Target, a nitroreductase family deazaflavin-dependent oxidoreductase from Cryobacterium: MSDFNEQIISEFRENNGHVTTAGFGSNLVLLHTTGARTGAERVSPVMSIRDGDAWLVVASAGGRPQHPAWYFNLLSHPETSIETPEGTVAVTATDLDGDEHARAWAKIIALAPGFAGYQERAVERRIPVLRLVRNA

Starting binder, a 114-residue nanobody (VHH): QVQLVESGGGLVQVGGSLRLSCVVSGSIDVFYLLGWYRQAPGKRREMVADIDALQYTIYAGSVKGRFTISRDNAKKTSYLQMNNVKPEDTGVYYCRLYYASSYWGQGTQVTVSS

Modelled complex:
């Protein structure tokens, strides 16, 4: 985890999810995942978009050719938690496909157009979008 | 309207260092991809390095270990720190921003002399 991510996590936790240092405002969640090899808990700041009562998170990894590690960890252990500005929420992740992915992607680039650039960079992969639904 | 202004180019001795800057102006969020490209005379424009809002970076193999890209989201500024420069680093360096479409700066000349 980079020094920048540690700074973001600390600011998020100290300021009720509001991250001003990097200009993210309240647009992030802290995604908790379990390392598939190690079992170690990991925390990743990721952009999220509300979708009704759910959250969309995007496995862009800056358009790199590989999916980020948290994507695979989340697929392996889809029941987890996210830290949000309103508190910690238990969620279950679903990797979207087909038309559902297409609709989610359209919503994402309408709100954050820079993500289209990440897909342009990621020529060998479609960038995954996961829907995180609050557990009952 | 998005505009990019590069600065910091010039003459540098082989093995020396130079720092380029790119200032982004306009009303945009931080979720853009920002990169540096270069073009030597008679060659195509090639990617040097780029960086996203969460500071994920990619470098061309020819500059890895010598150049460092960074960005300050609050200042809307990117930096390219060029260390241990070589003659093949000579060219016009362009800042590129991708936000729905690509925006390019005017370029800044870097000339590496022996």
């Amino acid at each position: 985890m980079s020094d920048f991510n540690e700074q973001i996590i600390s600011e998020f936790r100290e300021n009720n999810g509001h991250v001003t240092t990097a200009g993210f405002g309240s647009n992030l969640v802290l995604l908790h995942t379990t390392g598939a090899r190690t079992g170690a808990e990991r925390v990743s700041p990721v952009m999220s978009i509300r979708d009704g009562d759910a959250w969309l998170v995007v496995a862009s990894a800056g358009g790199r050719p590989q999916h980020p590690a948290w994507y695979f960890n989340l697929l392996s252990h889809p029941e987890t938690s996210i830290e949000t500005p309103e508190g910690t929420v238990a969620v279950t992740a679903t990797d979207l496909d087909g038309d559902e992915h297409a609709r989610a992607w359209a919503k994402i680039i309408a709100l954050a157009p820079g993500f289209a650039g990440y897909q342009e960079r990621a020529v060998e992969r479609r960038i995954p979008v996961l829907r995180l639904v609050r557990n009952a | 309207q998005v505009q990019l202004v590069e600065s910091g180019g010039g003459l540098v001795q082989v093995g020396g260092s130079l720092r380029l800057s790119c200032v982004v102006s306009g009303s945009i969020d931080v979720f853009y991809l920002l990169g540096w490209y270069r073009q030597a005379p008679g060659k195509r424009r090639e990617m040097v390095a780029d960086i996203d809002a969460l500071q994920y970076t990619i470098y061309a193999g020819s500059v890895k270990g010598r150049f460092t890209i960074s960005r300050d989201n609050a200042k809307k500024t990117s930096y390219l720190q060029m260390n241990n420069v070589k003659p093949e680093d000579t060219g016009v360096y362009y800042c590129r921003l991708y936000y729905a479409s690509s925006y390019w700066g005017q370029g800044t000349q870097v000339t590496v002399s022996s």

The site on the target included a largely hydrophobic patch around Phe24, Met47 and Phe115, a loop carrying Gly62 and Arg64, and a helical stretch from Pro113 to Arg121. The binder's CDR1 reached from the patch to the helical stretch, CDR2 touched the patch and both arginines, and CDR3 lay against the helical stretch. Residues are numbered sequentially along each chain, not by an antibody scheme. All structures and effects on binding were computed, not measured.

## Trial 1: Positions 31, 33 and 98

Three binder mutations were made together: Phe31 to Asn, Leu33 to Tyr and Tyr98 to Lys. Phe31 had touched target Phe24, Asn27, Met47 and Phe115, Leu33 target Tyr118 and Arg121, and Tyr98 target Gly117. This variant was expected to bind more weakly than the starting design. Its placement on the target was uncertain, and no single mutation could be blamed.

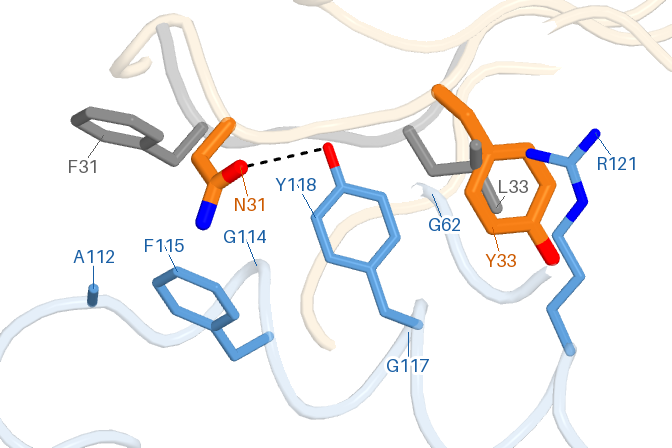
Phe31 to Asn and Leu33 to Tyr near target Phe115, Tyr118 and Arg121, with old side chains gray, new ones orange and target residues blue. Dashes in these pictures mark polar contacts in a single prediction; some don't hold up in repeat predictions, and the text doesn't count them.

## Trial 2: Positions 30, 32 and 52

This trial combined Val30 to Leu, Tyr32 to Lys and Asp52 to Gln. Val30 had rested on target Gly23 and Phe24, and Tyr32 had grazed target Tyr118. Asp52 had contacted target Tyr118 and Gly62, hydrogen bonding to the glycine's backbone. The model suggested lower affinity than before. It gave no reliable bound structure, so the cause remained open.

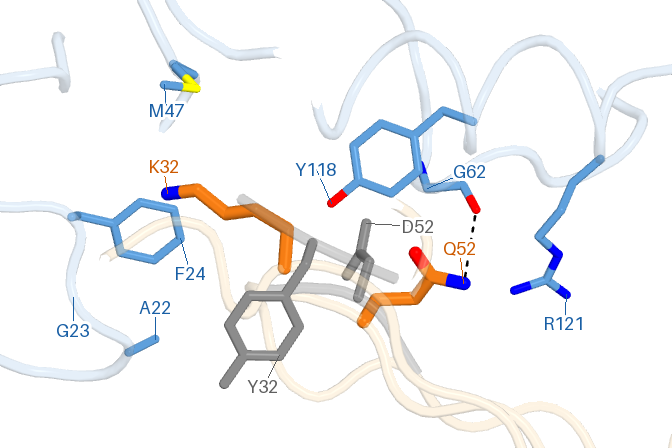
Asp52 to Gln and Tyr32 to Lys, with target Phe24, Gly62 and Tyr118.

## Trial 3: Val30 to Tyr

Binder Val30, in CDR1 against target Gly23 and Phe24, was mutated to Tyr. The result was a weaker predicted hit than the starting design. The new contacts were uncertain, but a large ring may fit poorly so close to the target's loop.

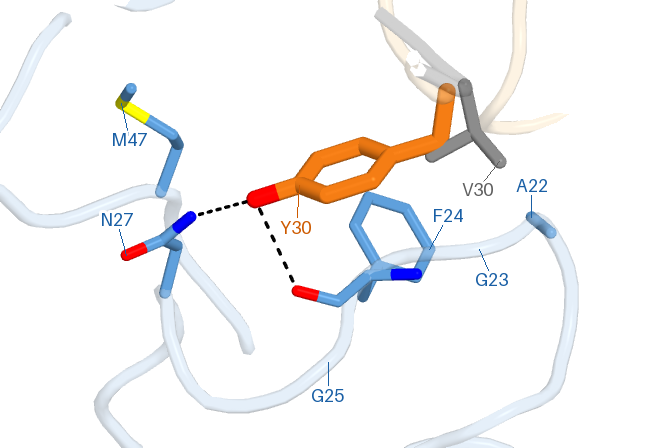
Val30 to Tyr beside target Ala22, Gly23 and Phe24.

## Trial 4: Phe31 to Asn

Phe31 to Asn was tried alone, removing the ring that lay against target Phe24, Asn27, Met47 and Phe115. The mutation was predicted to reduce affinity. No dependable pose emerged, though in this background a small polar side chain probably could not make up for the lost hydrophobic packing.

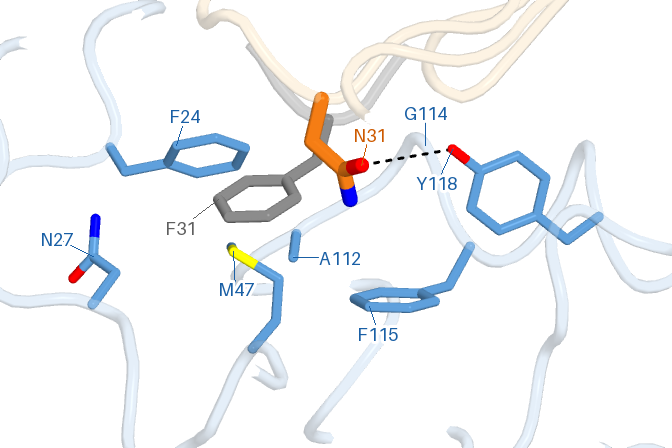
Phe31 to Asn among target Phe24, Met47, Phe115 and Tyr118.

## Trial 5: Tyr99 to Lys

In CDR3, Tyr99 to Lys replaced a ring resting on target Pro113 and Gly114. The computed call was worse binding than the starting design. The model could not place the variant with confidence. Proline and glycine offer a good surface for a flat ring, and a flexible, charged chain may cover it poorly.

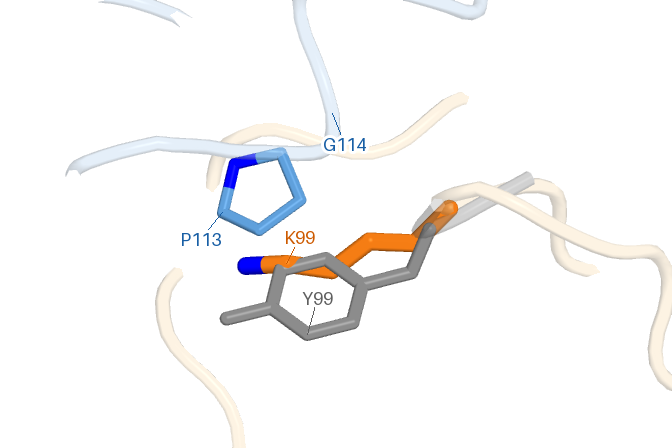
Tyr99 to Lys beside target Pro113 and Gly114.

## Trial 6: Tyr56 to Trp

Tyr56 to Trp enlarged a CDR2 side chain that touched target Ala61 and Arg64. Binding was expected to be on par with the starting design, and the mutation was not kept. The position may tolerate either aromatic residue, although the pose was too uncertain to show how.

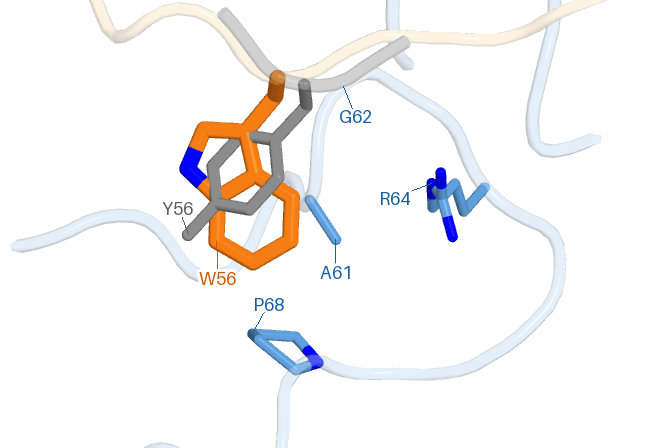
Tyr56 to Trp near target Ala61, Arg64 and Pro68.

## Trial 7: Tyr99 to Phe

Tyr99 to Phe removed only the hydroxyl from the ring lying on target Pro113 and Gly114. Modelled affinity came out lower than before, with no trustworthy pose to explain it. Since both Lys and Phe fell short, the ring and its hydroxyl may each matter.

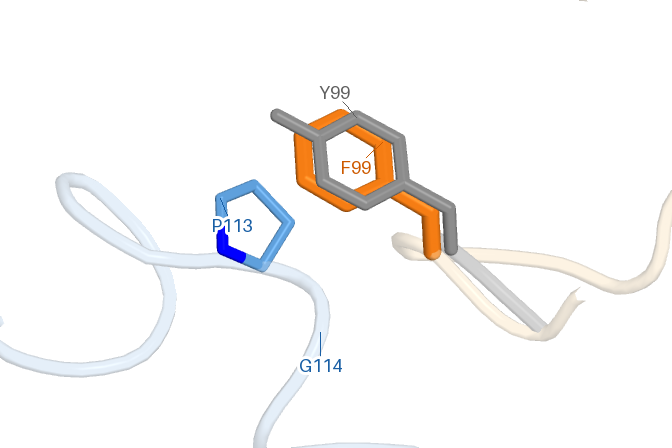
Tyr99 to Phe beside target Pro113 and Gly114.

## Trial 8: Phe31 to Leu

Phe31 to Leu put a smaller hydrophobic residue at the position touching target Phe24, Asn27, Met47 and Phe115. This binder was a weaker predicted hit, and the starting design remained the best design so far. Its contacts could not be established, but Leu may have covered the patch less fully than Phe.

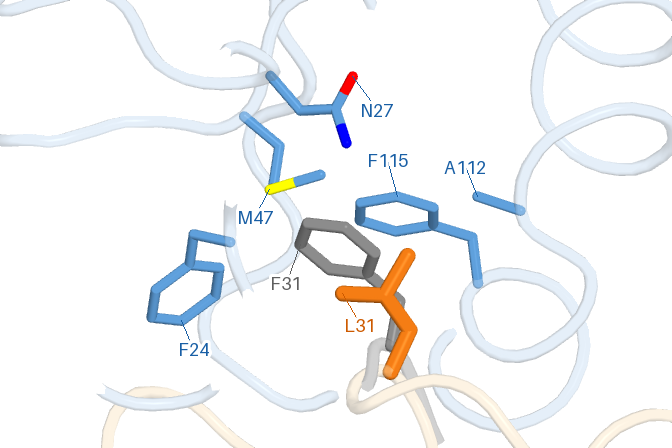
Phe31 to Leu among target Phe24, Met47 and Phe115.

## Trial 9: Positions 31, 58 and 98

Phe31 to Asn was combined with Ile58 to Glu and Tyr98 to Phe. Phe31 had occupied the hydrophobic patch, Ile58 in CDR2 had leaned on target Arg64 and Arg121, and Tyr98 in CDR3 had touched target Gly117. The set was predicted to enhance affinity greatly, and this became the best design so far.

Asn31 contacted target Met47 and Tyr118, hydrogen bonding to the tyrosine through both side chain and backbone. Glu58 lay against target Arg64, and Phe98 against target Arg121. Elsewhere, binder Tyr56 gained a hydrogen bond to target Asn5, binder Tyr99 formed a backbone-to-backbone hydrogen bond with target Gly117, and binder Asp52 let go of target Gly62. These scattered changes suggested that the interface had resettled. Asn31 alone had been unfavorable, so the gain apparently required at least one of its companions.

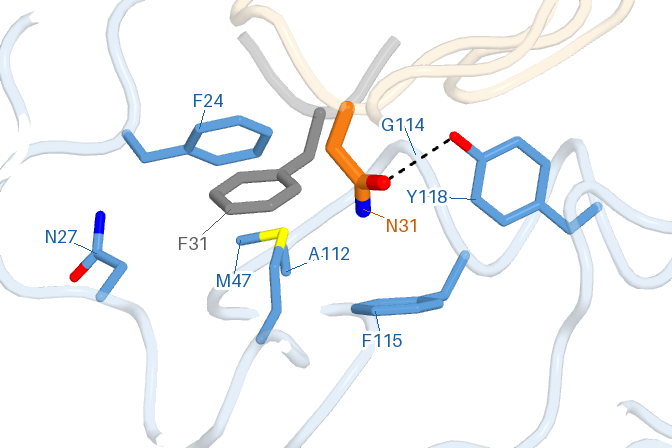
Phe31 to Asn with target Phe24, Met47, Phe115 and Tyr118.

## Trial 10: Gln55 to Arg

On the triple mutant, Gln55 to Arg changed a CDR2 residue lying against target Phe4. The prediction showed no real difference, so Gln stayed. Arg made the same contact, suggesting that either long side chain could rest on the ring regardless of charge.

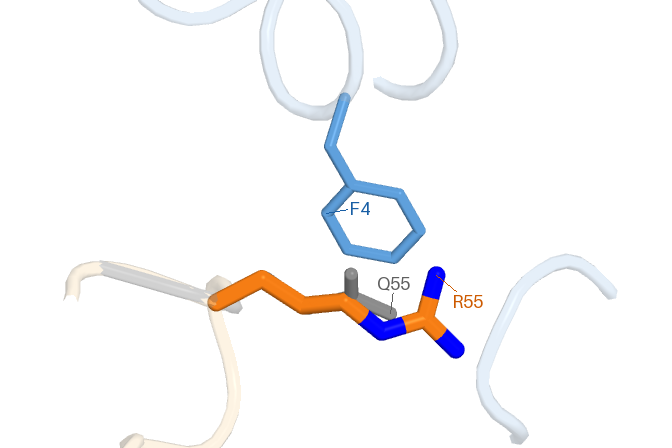
Gln55 to Arg beside target Phe4.

## Trial 11: Asp50 to Asn

Asp50 to Asn neutralized a CDR2 residue that by now formed salt bridges with target Arg64 and Arg121. The variant was expected to bind more strongly than the best design so far, and it was carried forward.

Asn50 only brushed target Arg121, while binder Glu58 gained a salt bridge to that arginine. Binder Tyr56 settled against target Arg64 but lost its hydrogen bonds to that residue and to target Asn5, and binder Asn31 lost its backbone bond to target Tyr118. Removing one of two nearby acids may have freed Glu58 to pair with the arginine, though the mixed contact changes did not fully explain the gain.

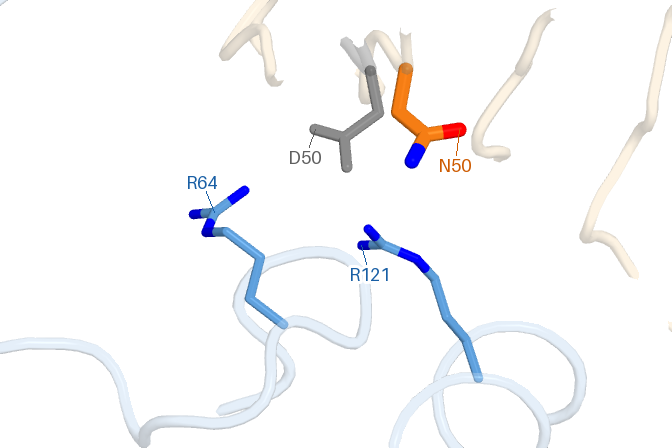
Asp50 to Asn near target Arg64 and Arg121.

## Trial 12: Leu33 to Pro

Leu33 to Pro altered a CDR1 residue in contact with target Arg121. The model suggested far lower affinity than before and offered no reliable pose. Proline restricts the backbone and lacks an amide hydrogen, so it may have distorted CDR1 as well as removing the leucine's packing.

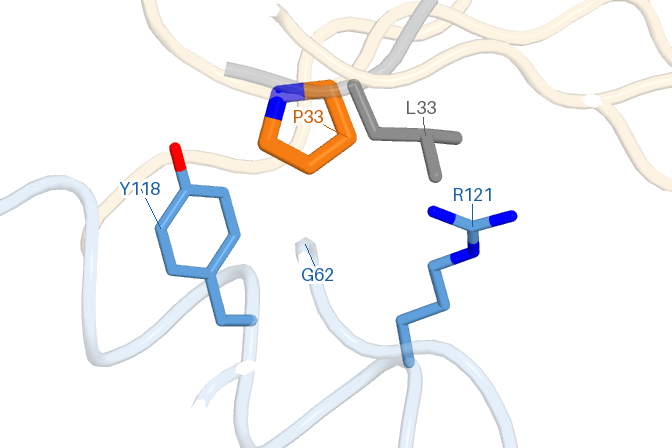
Leu33 to Pro near target Gly62, Tyr118 and Arg121.

## Trial 13: Phe98 to Met

Phe98 to Met replaced the CDR3 ring lying across target Gly117 and Arg121. The variant was a far weaker predicted hit than the best design so far. Met98 made no consistent contact, and binder Ser102 lost its backbone hydrogen bond to target Glu120. New contacts from binder Asp52 to target Gly62 and binder Asn73 to target Ala22 did not compensate. A rigid ring probably braced CDR3 against the helix better than a flexible chain could.

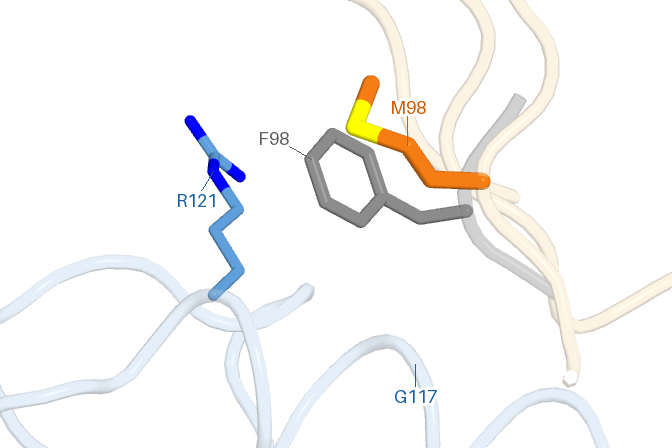
Phe98 to Met beside target Gly117 and Arg121.

## Trial 14: Leu54 to Phe

Leu54 to Phe enlarged a CDR2 side chain that touched target Phe24. The mutation was computed to enhance affinity and was kept. Phe54 retained that contact and also reached target Leu28 and Pro45, both in strands. The likely benefit was burial of nonpolar surface beyond the leucine's reach.

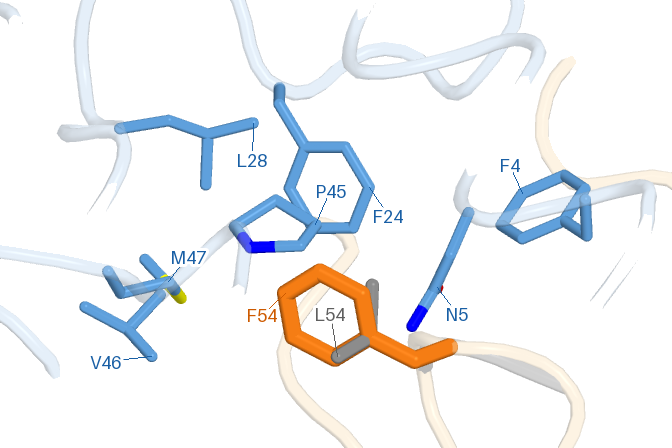
Leu54 to Phe among target Phe24, Leu28 and Pro45.

## Trial 15: Leu33 to Gln

With Phe54 in place, Leu33 to Gln made the side chain against target Arg121 polar. The predicted call was worse binding. Gln33 touched target Gly62 and Tyr118 and hydrogen bonded to the Gly62 backbone and to Arg121, while binder Ala53 lost contact with target Phe24. The new bonds may not have repaid the cost of stripping water from the amide.

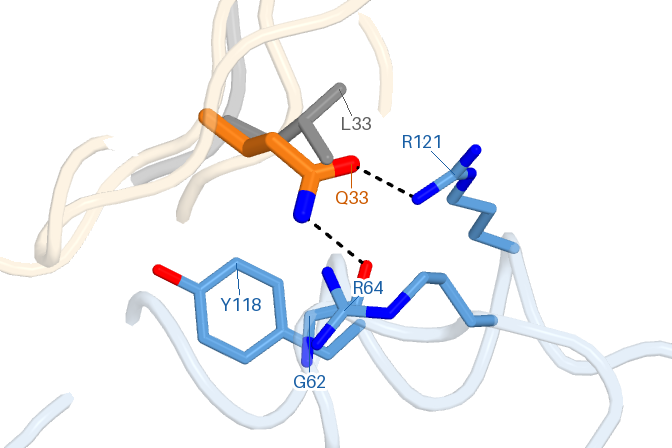
Leu33 to Gln with target Gly62, Arg64, Tyr118 and Arg121.

## Trial 16: Asn31 to Phe

Asn31 to Phe restored the starting residue. Asn31 had touched target Met47, Phe115 and Tyr118, with a hydrogen bond to the tyrosine. In the model, the reversion made the binder less sticky toward the target, so Asn stayed.

Phe31 contacted target Phe24, Asn27, Leu28, Met47 and Phe115 but not Tyr118, and binder Phe54 picked up target Ile8. In this background the link to Tyr118 seemed worth more than broader packing, reversing the preference seen in trial 4.

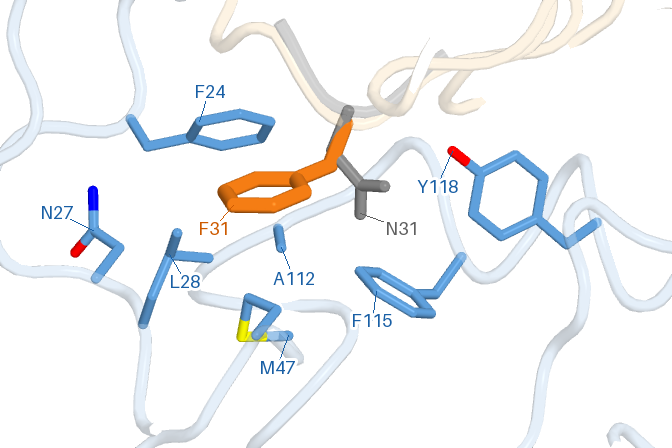
Asn31 to Phe among target Phe24, Leu28, Met47, Phe115 and Tyr118.

## Trial 17: Leu33 to Ile

Leu33 to Ile moved the branch point of the side chain resting on target Arg121. Binding was expected to be far weaker than for the best design so far. Ile33 touched target Gly62, Tyr118 and Arg121, and binder Ala100 reached target Pro113, so the contacts did not explain the drop. With Pro and Gln also unfavorable, the position may depend on leucine's particular shape.

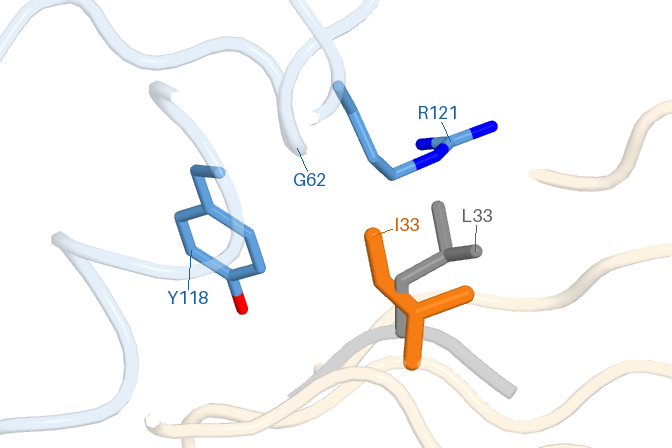
Leu33 to Ile near target Gly62, Tyr118 and Arg121.

## The final design and what the target favored

The best design overall came from trial 14: QVQLVESGGGLVQVGGSLRLSCVVSGSIDVNYLLGWYRQAPGKRREMVANIDAFQYTEYAGSVKGRFTISRDNAKKTSYLQMNNVKPEDTGVYYCRLFYASSYWGQGTQVTVSS

It carried Phe31 to Asn, Asp50 to Asn, Leu54 to Phe, Ile58 to Glu and Tyr98 to Phe. Its interface was modelled with confidence, and its predicted binding was far better than the starting design's.

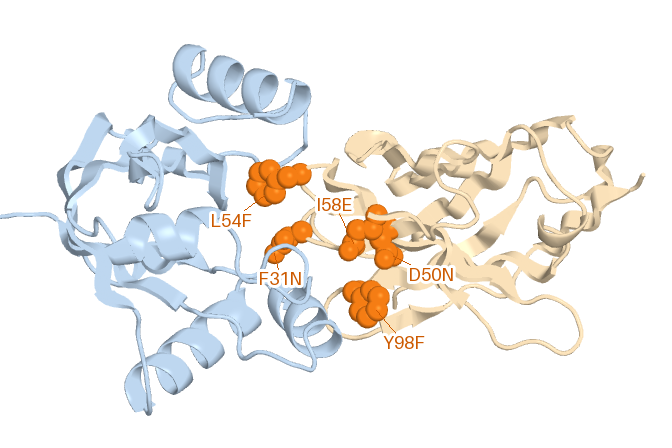
The final complex, with the target pale blue, the binder pale orange and side chains that differ from the start as orange spheres.

On the target's hydrophobic patch, the predictions favored a large aromatic residue at binder position 54 and compact Val over Tyr at 30. Along the helical stretch they favored a ring at binder position 98, Tyr at 99 and Leu at 33. Facing target Arg64 and Arg121, the preferred pairing was neutral Asn50 with acidic Glu58, although Glu58 was never tested alone. Binder Asn31, hydrogen bonded to target Tyr118, was favored only in designs that also carried Glu58 and Phe98. Binder positions 55 and 56 each tolerated the replacement tried.

The predictions argued against flexible chains in place of the CDR3 rings, against removing the hydroxyl of binder Tyr99, and against replacing binder Leu33, even with its isomer. Extra contacts alone were a poor guide: they accompanied better predicted binding at position 54, but worse at 33 and on restoring Phe31.